Student: A phenylalanine sits amid the helices of this site, with a tyrosine one turn away. The target is a helicase helix-turn-helix domain-containing protein from Clostridiaceae, and the binder is a 66-residue minibinder.

Target: MKLSTLSWQNLGDKDEHLITYLLYKEGKDVGLIAKIRRLNVEEVNRHLIRAKWEILSAGKEEKTLLERMIELDKSERKDILTAMPNNEKKELAREIYKKYFEIKHSEDKMLIIWLIGELRLKELLKLIHGDMDHPHGNVRRLACSAIGKIGDESSLDYLHKALADTKPQVRQYAAKALGNLGSKKTIQRIQNLLYNPDERDYVRRAFEEAIVKIEKKYTTG

Starting binder: MLTKEEKDLIAAKKFSKAFHALVDEGKFAEASELFYKYNKSQGKTDEQIKNYDDGMVAFAKALQAQ

A model of the two together, with the target as the first chain:
Amino acid sequence: MKLSTLSWQNLGDKDEHLITYLLYKEGKDVGLIAKIRRLNVEEVNRHLIRAKWEILSAGKEEKTLLERMIELDKSERKDILTAMPNNEKKELAREIYKKYFEIKHSEDKMLIIWLIGELRLKELLKLIHGDMDHPHGNVRRLACSAIGKIGDESSLDYLHKALADTKPQVRQYAAKALGNLGSKKTIQRIQNLLYNPDERDYVRRAFEEAIVKIEKKYTTG
Amino acid sequence: MLTKEEKDLIAAKKFSKAFHALVDEGKFAEASELFYKYNKSQGKTDEQIKNYDDGMVAFAKALQAQ
Repeated sequence: MKLSTLSWQNLGDKDEHLITYLLYKEGKDVGLIAKIRRLNVEEVNRHLIRAKWEILSAGKEEKTLLERMIELDKSERKDILTAMPNNEKKELAREIYKKYFEIKHSEDKMLIIWLIGELRLKELLKLIHGDMDHPHGNVRRLACSAIGKIGDESSLDYLHKALADTKPQVRQYAAKALGNLGSKKTIQRIQNLLYNPDERDYVRRAFEEAIVKIEKKYTTG
Repeated sequence: MLTKEEKDLIAAKKFSKAFHALVDEGKFAEASELFYKYNKSQGKTDEQIKNYDDGMVAFAKALQAQ
């Protein structure tokens, strides 16, 4: 059924929540709807939440590429990106650009940041820099990861700051990214941080691995 | 009755539409002012807002260069 043309005439057997919604659209309050439908108020509210979401989601036609990517499992997203033609990747990048500030949920923001890194979208790098101070630590962690994948030198100061992040996983991922981007100054900063006896073991390992990677670049280069 | 989440989403969509319209018209000063006011109201710092704004301009330039 096309939800954009929802009416009393086009309901199906599984559309009980849409019956509740049509009564709501007629202006009936929740209490009256509960009596009419022989439901409790909680069931009416669940119907209305479901219906509002389905109608909002369907109001514009088929789902965009980004919306389809959001619904996939993590492993499927990576495989699809690997196979995706360049024209589709460009459309995905445009949608990311247009939707970046419409995304309110941190999980969706994390996905978008991950996509920017996977697609190597250097043009959007400054958006990720803006999210290096995000209140949600997992957003900051993925920002470090994406920055590392893009590998641009403009990110060095942000990554150096992230080595002192309050969340251990952010410090870890900042170090991983700096293994690819870092310089002699990076080595010195990490060495100074390694004197902290309270640092987590897995963060220390990431710090040590970053130093090794940076030193290797200077001996093979 | 709209939930708080629905109201916030609608506000974000209204902002995004207005911002991109200004950018598409080349009204970058107005776009930046709107962008600043919206993001400030969302609790963002001035540094975050500057980086966000710079990112949007960089992407727009990349599209023109293709």

Tutor: That phenylalanine is the target's F101, and the tyrosine is Y97. Every structure and effect here comes from a model's prediction, with nothing measured.

Student: The first mutant combines A29D and F35M in binder helix 2. A29 has no steady contact, while F35 rests on target F101. What happens?

Tutor: Computed binding goes up, making this the working design. M35 still meets F101, and D29 makes no steady contact. Binder D24 gains a salt bridge to target K98, while binder Q42 loses its hydrogen bond to K104. Flexible methionine may fit better, but neither swap is isolated.

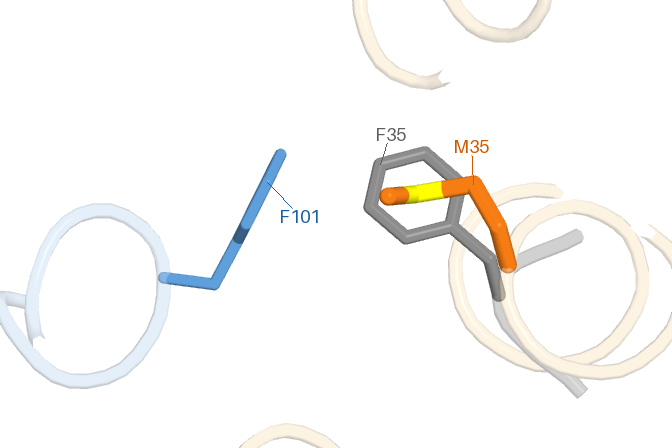
F35M beside target F101, with the old side chain gray, the new one orange and target residues blue. These views use one predicted model apiece and draw its polar contacts as dashes; the description keeps to bonds found in a majority of the models.

Student: What about D24S in helix 1, where the aspartate pairs with target K98?

Tutor: It is predicted to be strongly deleterious, and the model cannot place the binder reliably. Serine lacks the charge that probably helps hold K98.

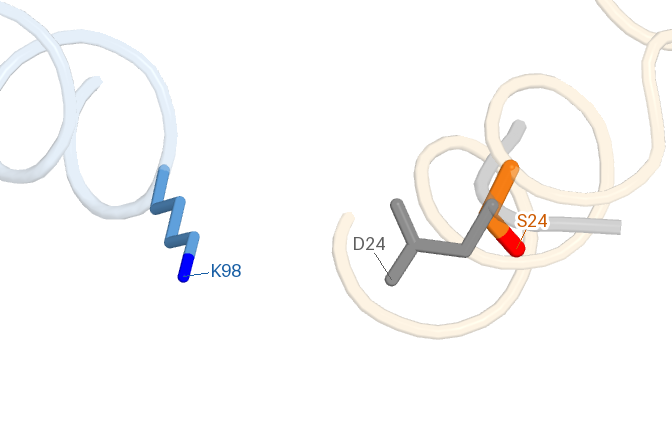
D24S with target K98.

Student: Next come K44E, F59G and A62L. Loop residue K44 has no steady contact. In helix 3, F59 lies against target A93, R94, Y97, E123 and L124, and A62 grazes E123.

Tutor: Together they are predicted to be neutral, so the working design stays. G59 forms a backbone hydrogen bond with E123, and L62 covers A93, E123 and L124, perhaps standing in for the ring. The K98 salt bridge disappears too, so it is not always required.

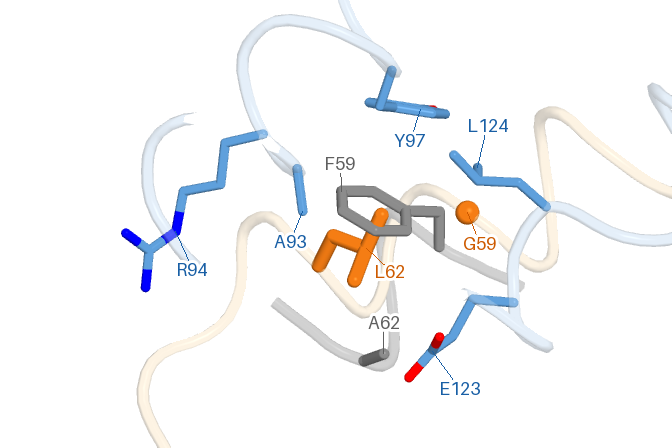
F59G and A62L among target A93, R94, Y97, E123 and L124.

Student: And N39M, N51L and M56I? N39 brushes target F101, N51 hydrogen-bonds to Y158, and M56 nestles against Y97, F101 and L127.

Tutor: That mutant is inferior by the score, with no dependable binding position. Leucine cannot keep the hydrogen bond, and branched isoleucine may fit poorly, though any of the swaps could be responsible.

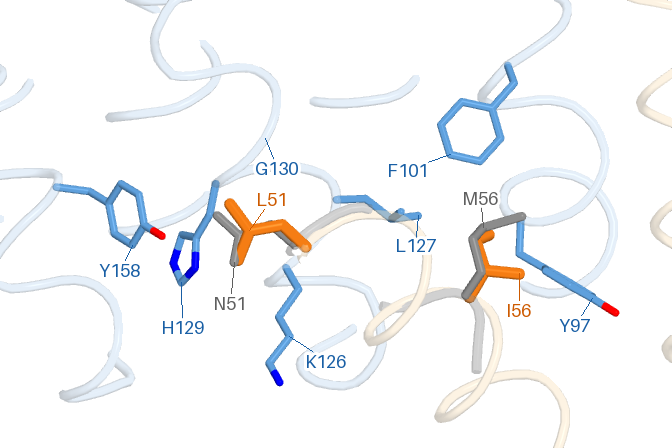
N51L and M56I near target Y97, F101, L127 and Y158.

Student: How do L34A and G55A fare? L34 has no steady contact, and G55, in helix 3, just skims target E123, L124, K126 and L127.

Tutor: The pair is predicted to be beneficial, and both are kept. A55 settles against L124, K126 and L127, while binder Q48 gains a hydrogen bond to D133. The added methyl plausibly fills a gap and steadies the helix, although L34A may contribute.

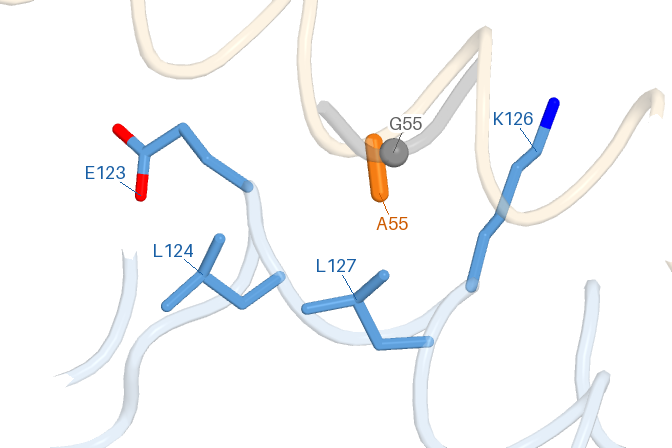
G55A beside target E123, L124, K126 and L127.

Student: What of F59Y alone, adding a hydroxyl to the ring that lies against target A93, R94, Y97, E123 and L124?

Tutor: Computed binding goes down sharply. Y59 keeps Y97, E123 and L124 but loses A93 and R94, and binder L63 leaves Y97. In this setting the hydroxyl seems to unseat the ring.

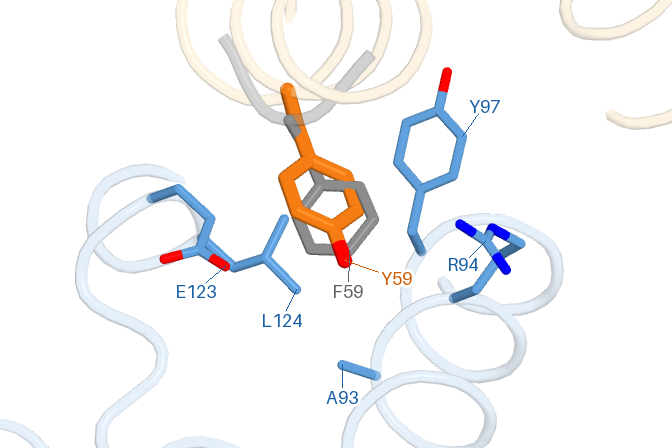
F59Y with target A93, R94, Y97, E123 and L124.

Student: E25Q removes a charge from helix 1, at a position with no steady target contact.

Tutor: The prediction is neutral, and the swap is not kept. Q25 also stays clear of the target, which probably explains it.

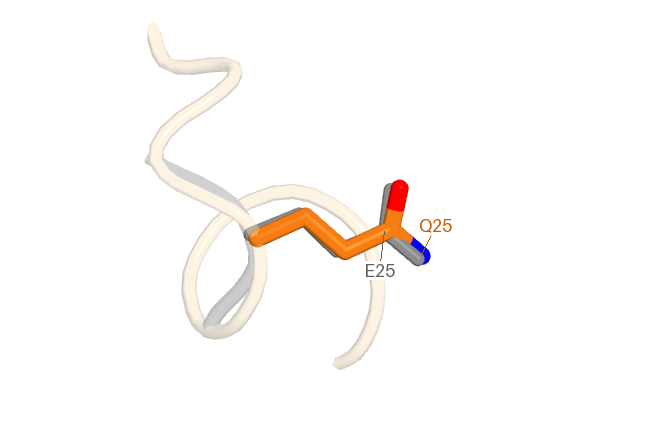
E25Q, with no target residue close enough to draw.

Student: And V57I in helix 3, where the valine likewise has no steady contact?

Tutor: It is superior by the score and joins the working design. I57 makes no steady contact either, but binder H20 gains a hydrogen bond to target Y97. Any effect is presumably indirect, as contacts at the swap don't explain it.

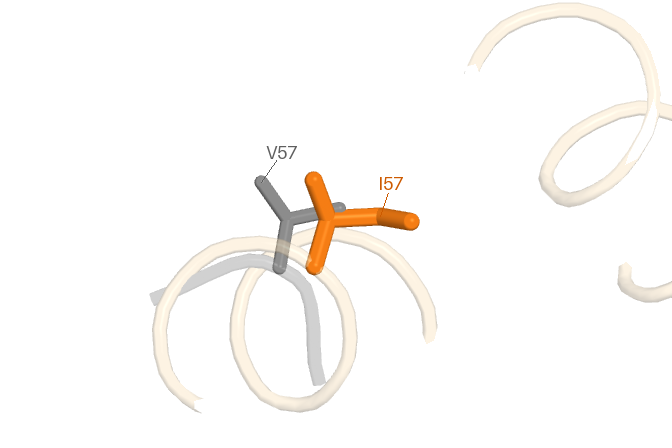
V57I, with no target residue near enough to show.

Student: Then there is H20M in helix 1. The histidine leans on target Y97 and K98, hydrogen-bonding to Y97 and the K98 backbone.

Tutor: Computed binding goes down a long way, leaving no trustworthy complex. Methionine offers bulk, but likely cannot replace those hydrogen bonds.

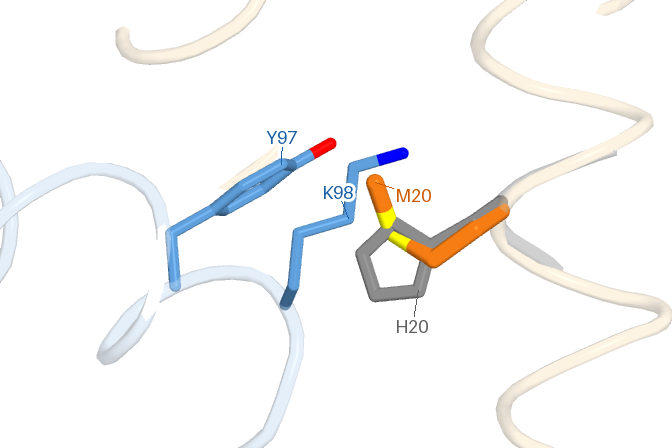
H20M laid onto the earlier design's pose, beside target Y97 and K98.

Student: Now take V23A, D24E and F59Y together. V23 grazes target Y97, D24 pairs with K98, and F59 occupies its patch between A93 and L124.

Tutor: This combination is predicted to be beneficial, and all three carry forward. A23 has no steady contact, E24 keeps the salt bridge, and Y59 now lies on R94 and hydrogen-bonds to its backbone. The companion swaps or the earlier V57I may let tyrosine sit differently, but no single swap can take the credit.

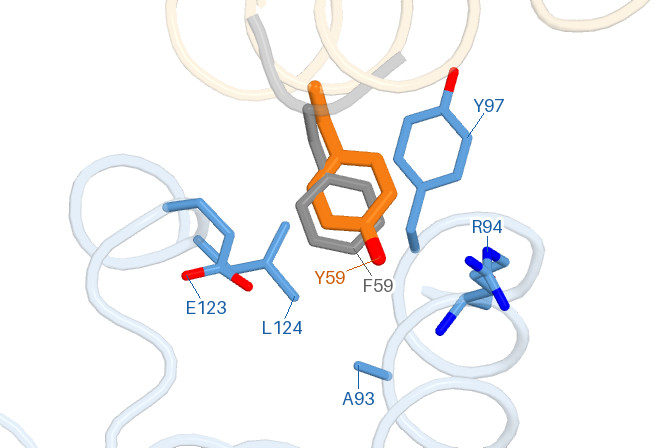
F59Y amid target A93, R94, Y97, E123 and L124.

Student: What does Y52E do? This helix 3 tyrosine covers target F101, L127, G130 and D131, hydrogen-bonding to D131 and the G130 backbone.

Tutor: The mutant is far inferior by the score, and its placement is uncertain. Glutamate gives up the ring and would bring negative charge near D131, both likely costs.

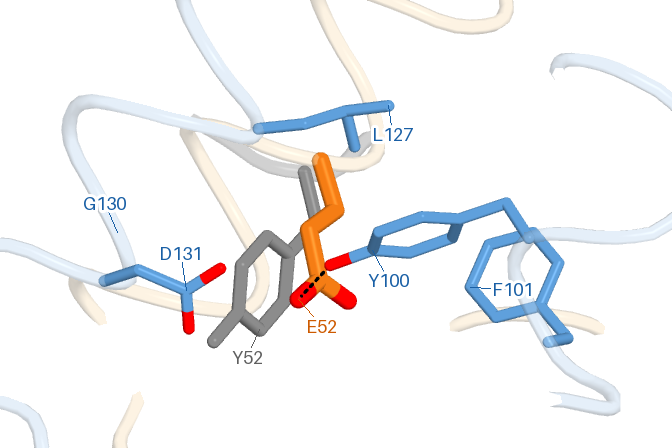
Y52E near target F101, L127, G130 and D131.

Student: How about K13P, N51M and Y52R? K13 forms a salt bridge with target E102, N51 touches K126 and bonds to Y158, and Y52 spans F101 to D131.

Tutor: They are predicted to be heavily deleterious, and no convincing complex emerges. Arginine could complement D131 but lacks the aromatic ring. Proline may also disrupt helix 1, and methionine forfeits the Y158 bond, so the blame cannot be assigned.

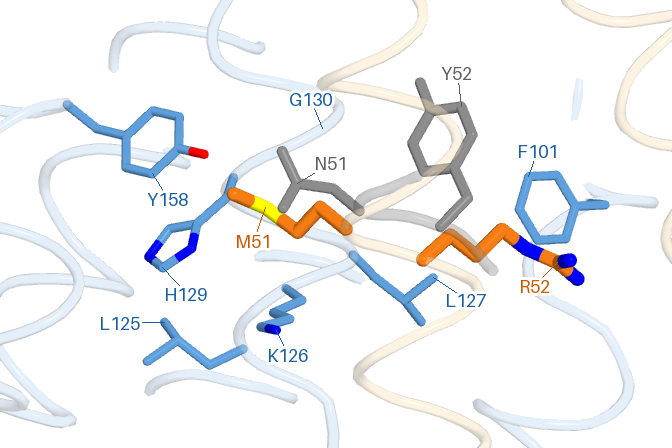
Y52R and N51M laid onto the earlier design's pose, near target F101, K126, L127, G130 and Y158.

Student: And A55D, where the alanine tucks against target K126 and L127?

Tutor: Computed binding goes down steeply. D55 only brushes K126 and Y158, and binder H20, Y52 and Y59 all lose contacts. Despite the nearby lysine, this spot seems too tight and greasy for a carboxylate.

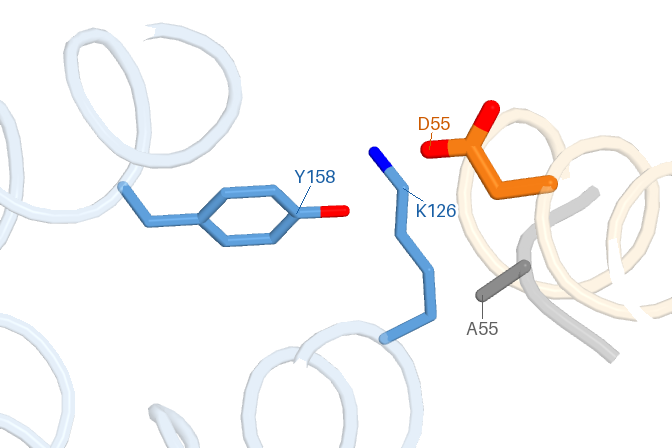
A55D with the old binder laid onto the new pose, beside target K126 and Y158.

Student: Consider Y52I, Y59F and Q66E. Y52 bonds to target G130 and D131, Y59 bonds to the R94 backbone, and terminal Q66 grazes R94.

Tutor: The set is inferior by the score. E66 gains a salt bridge to R94 and I52 retains F101 and L127, but both tyrosines' hydrogen bonds vanish, as does N51's. Those losses probably outweigh the gain.

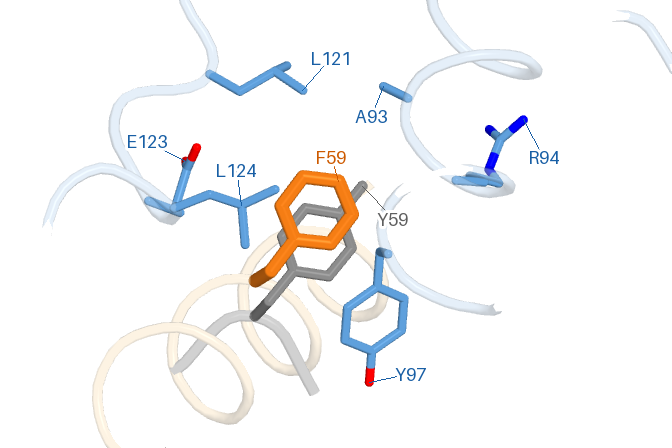
Y59F among target A93, R94, Y97, L121, E123 and L124.

Student: What about M35F with Q42W in helix 2? M35 rests on target F101, and Q42 again hydrogen-bonds to K104.

Tutor: The predicted effect is severely deleterious, with no reliable docking. The starting binder accommodates F35, so bulky tryptophan is a suspect, though it is never tested alone.

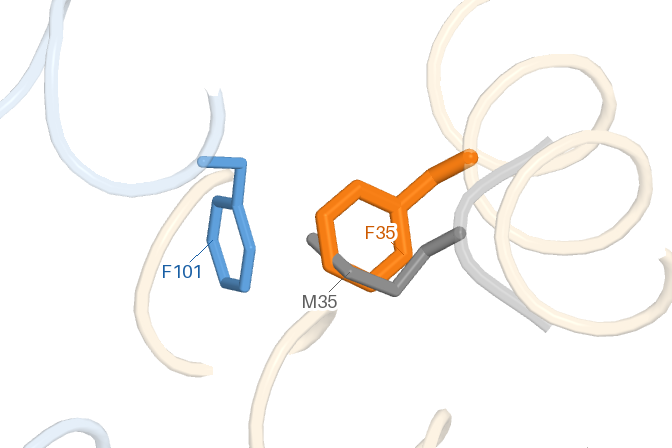
M35F beside target F101.

Student: Which design comes out best overall?

Tutor: The one carrying V23A, D24E, A29D, L34A, F35M, G55A, V57I and F59Y. It is far superior to the start by the score, with a confidently predicted interface.

Final binder: MLTKEEKDLIAAKKFSKAFHALAEEGKFDEASEAMYKYNKSQGKTDEQIKNYDDAMIAYAKALQAQ

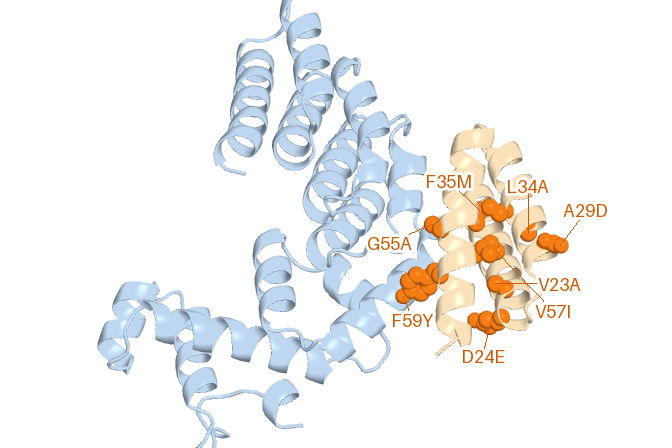
The final complex, with the target pale blue, the binder pale orange and side chains that differ from the start as orange spheres.

Student: So what does this target want from a binder?

Tutor: The predictions favor nonpolar cover for target Y97, F101 and L127, supplied by binder F15, M35, Y52 and M56. They favor tyrosine at binder position 52 for both ring and hydrogen bonds, histidine at 20, an acid at 24 facing K98, and a small alanine at 55. Position 59 takes an aromatic ring, with tyrosine suiting only some backgrounds. Binder K13 and S16 meet E102, while Q42 and N51 reach K104 and Y158, though none is tested alone. The predictions argue against acids at 52 or 55, and against trading the polar partners of Y97 and K98 for side chains that cannot make the same bonds.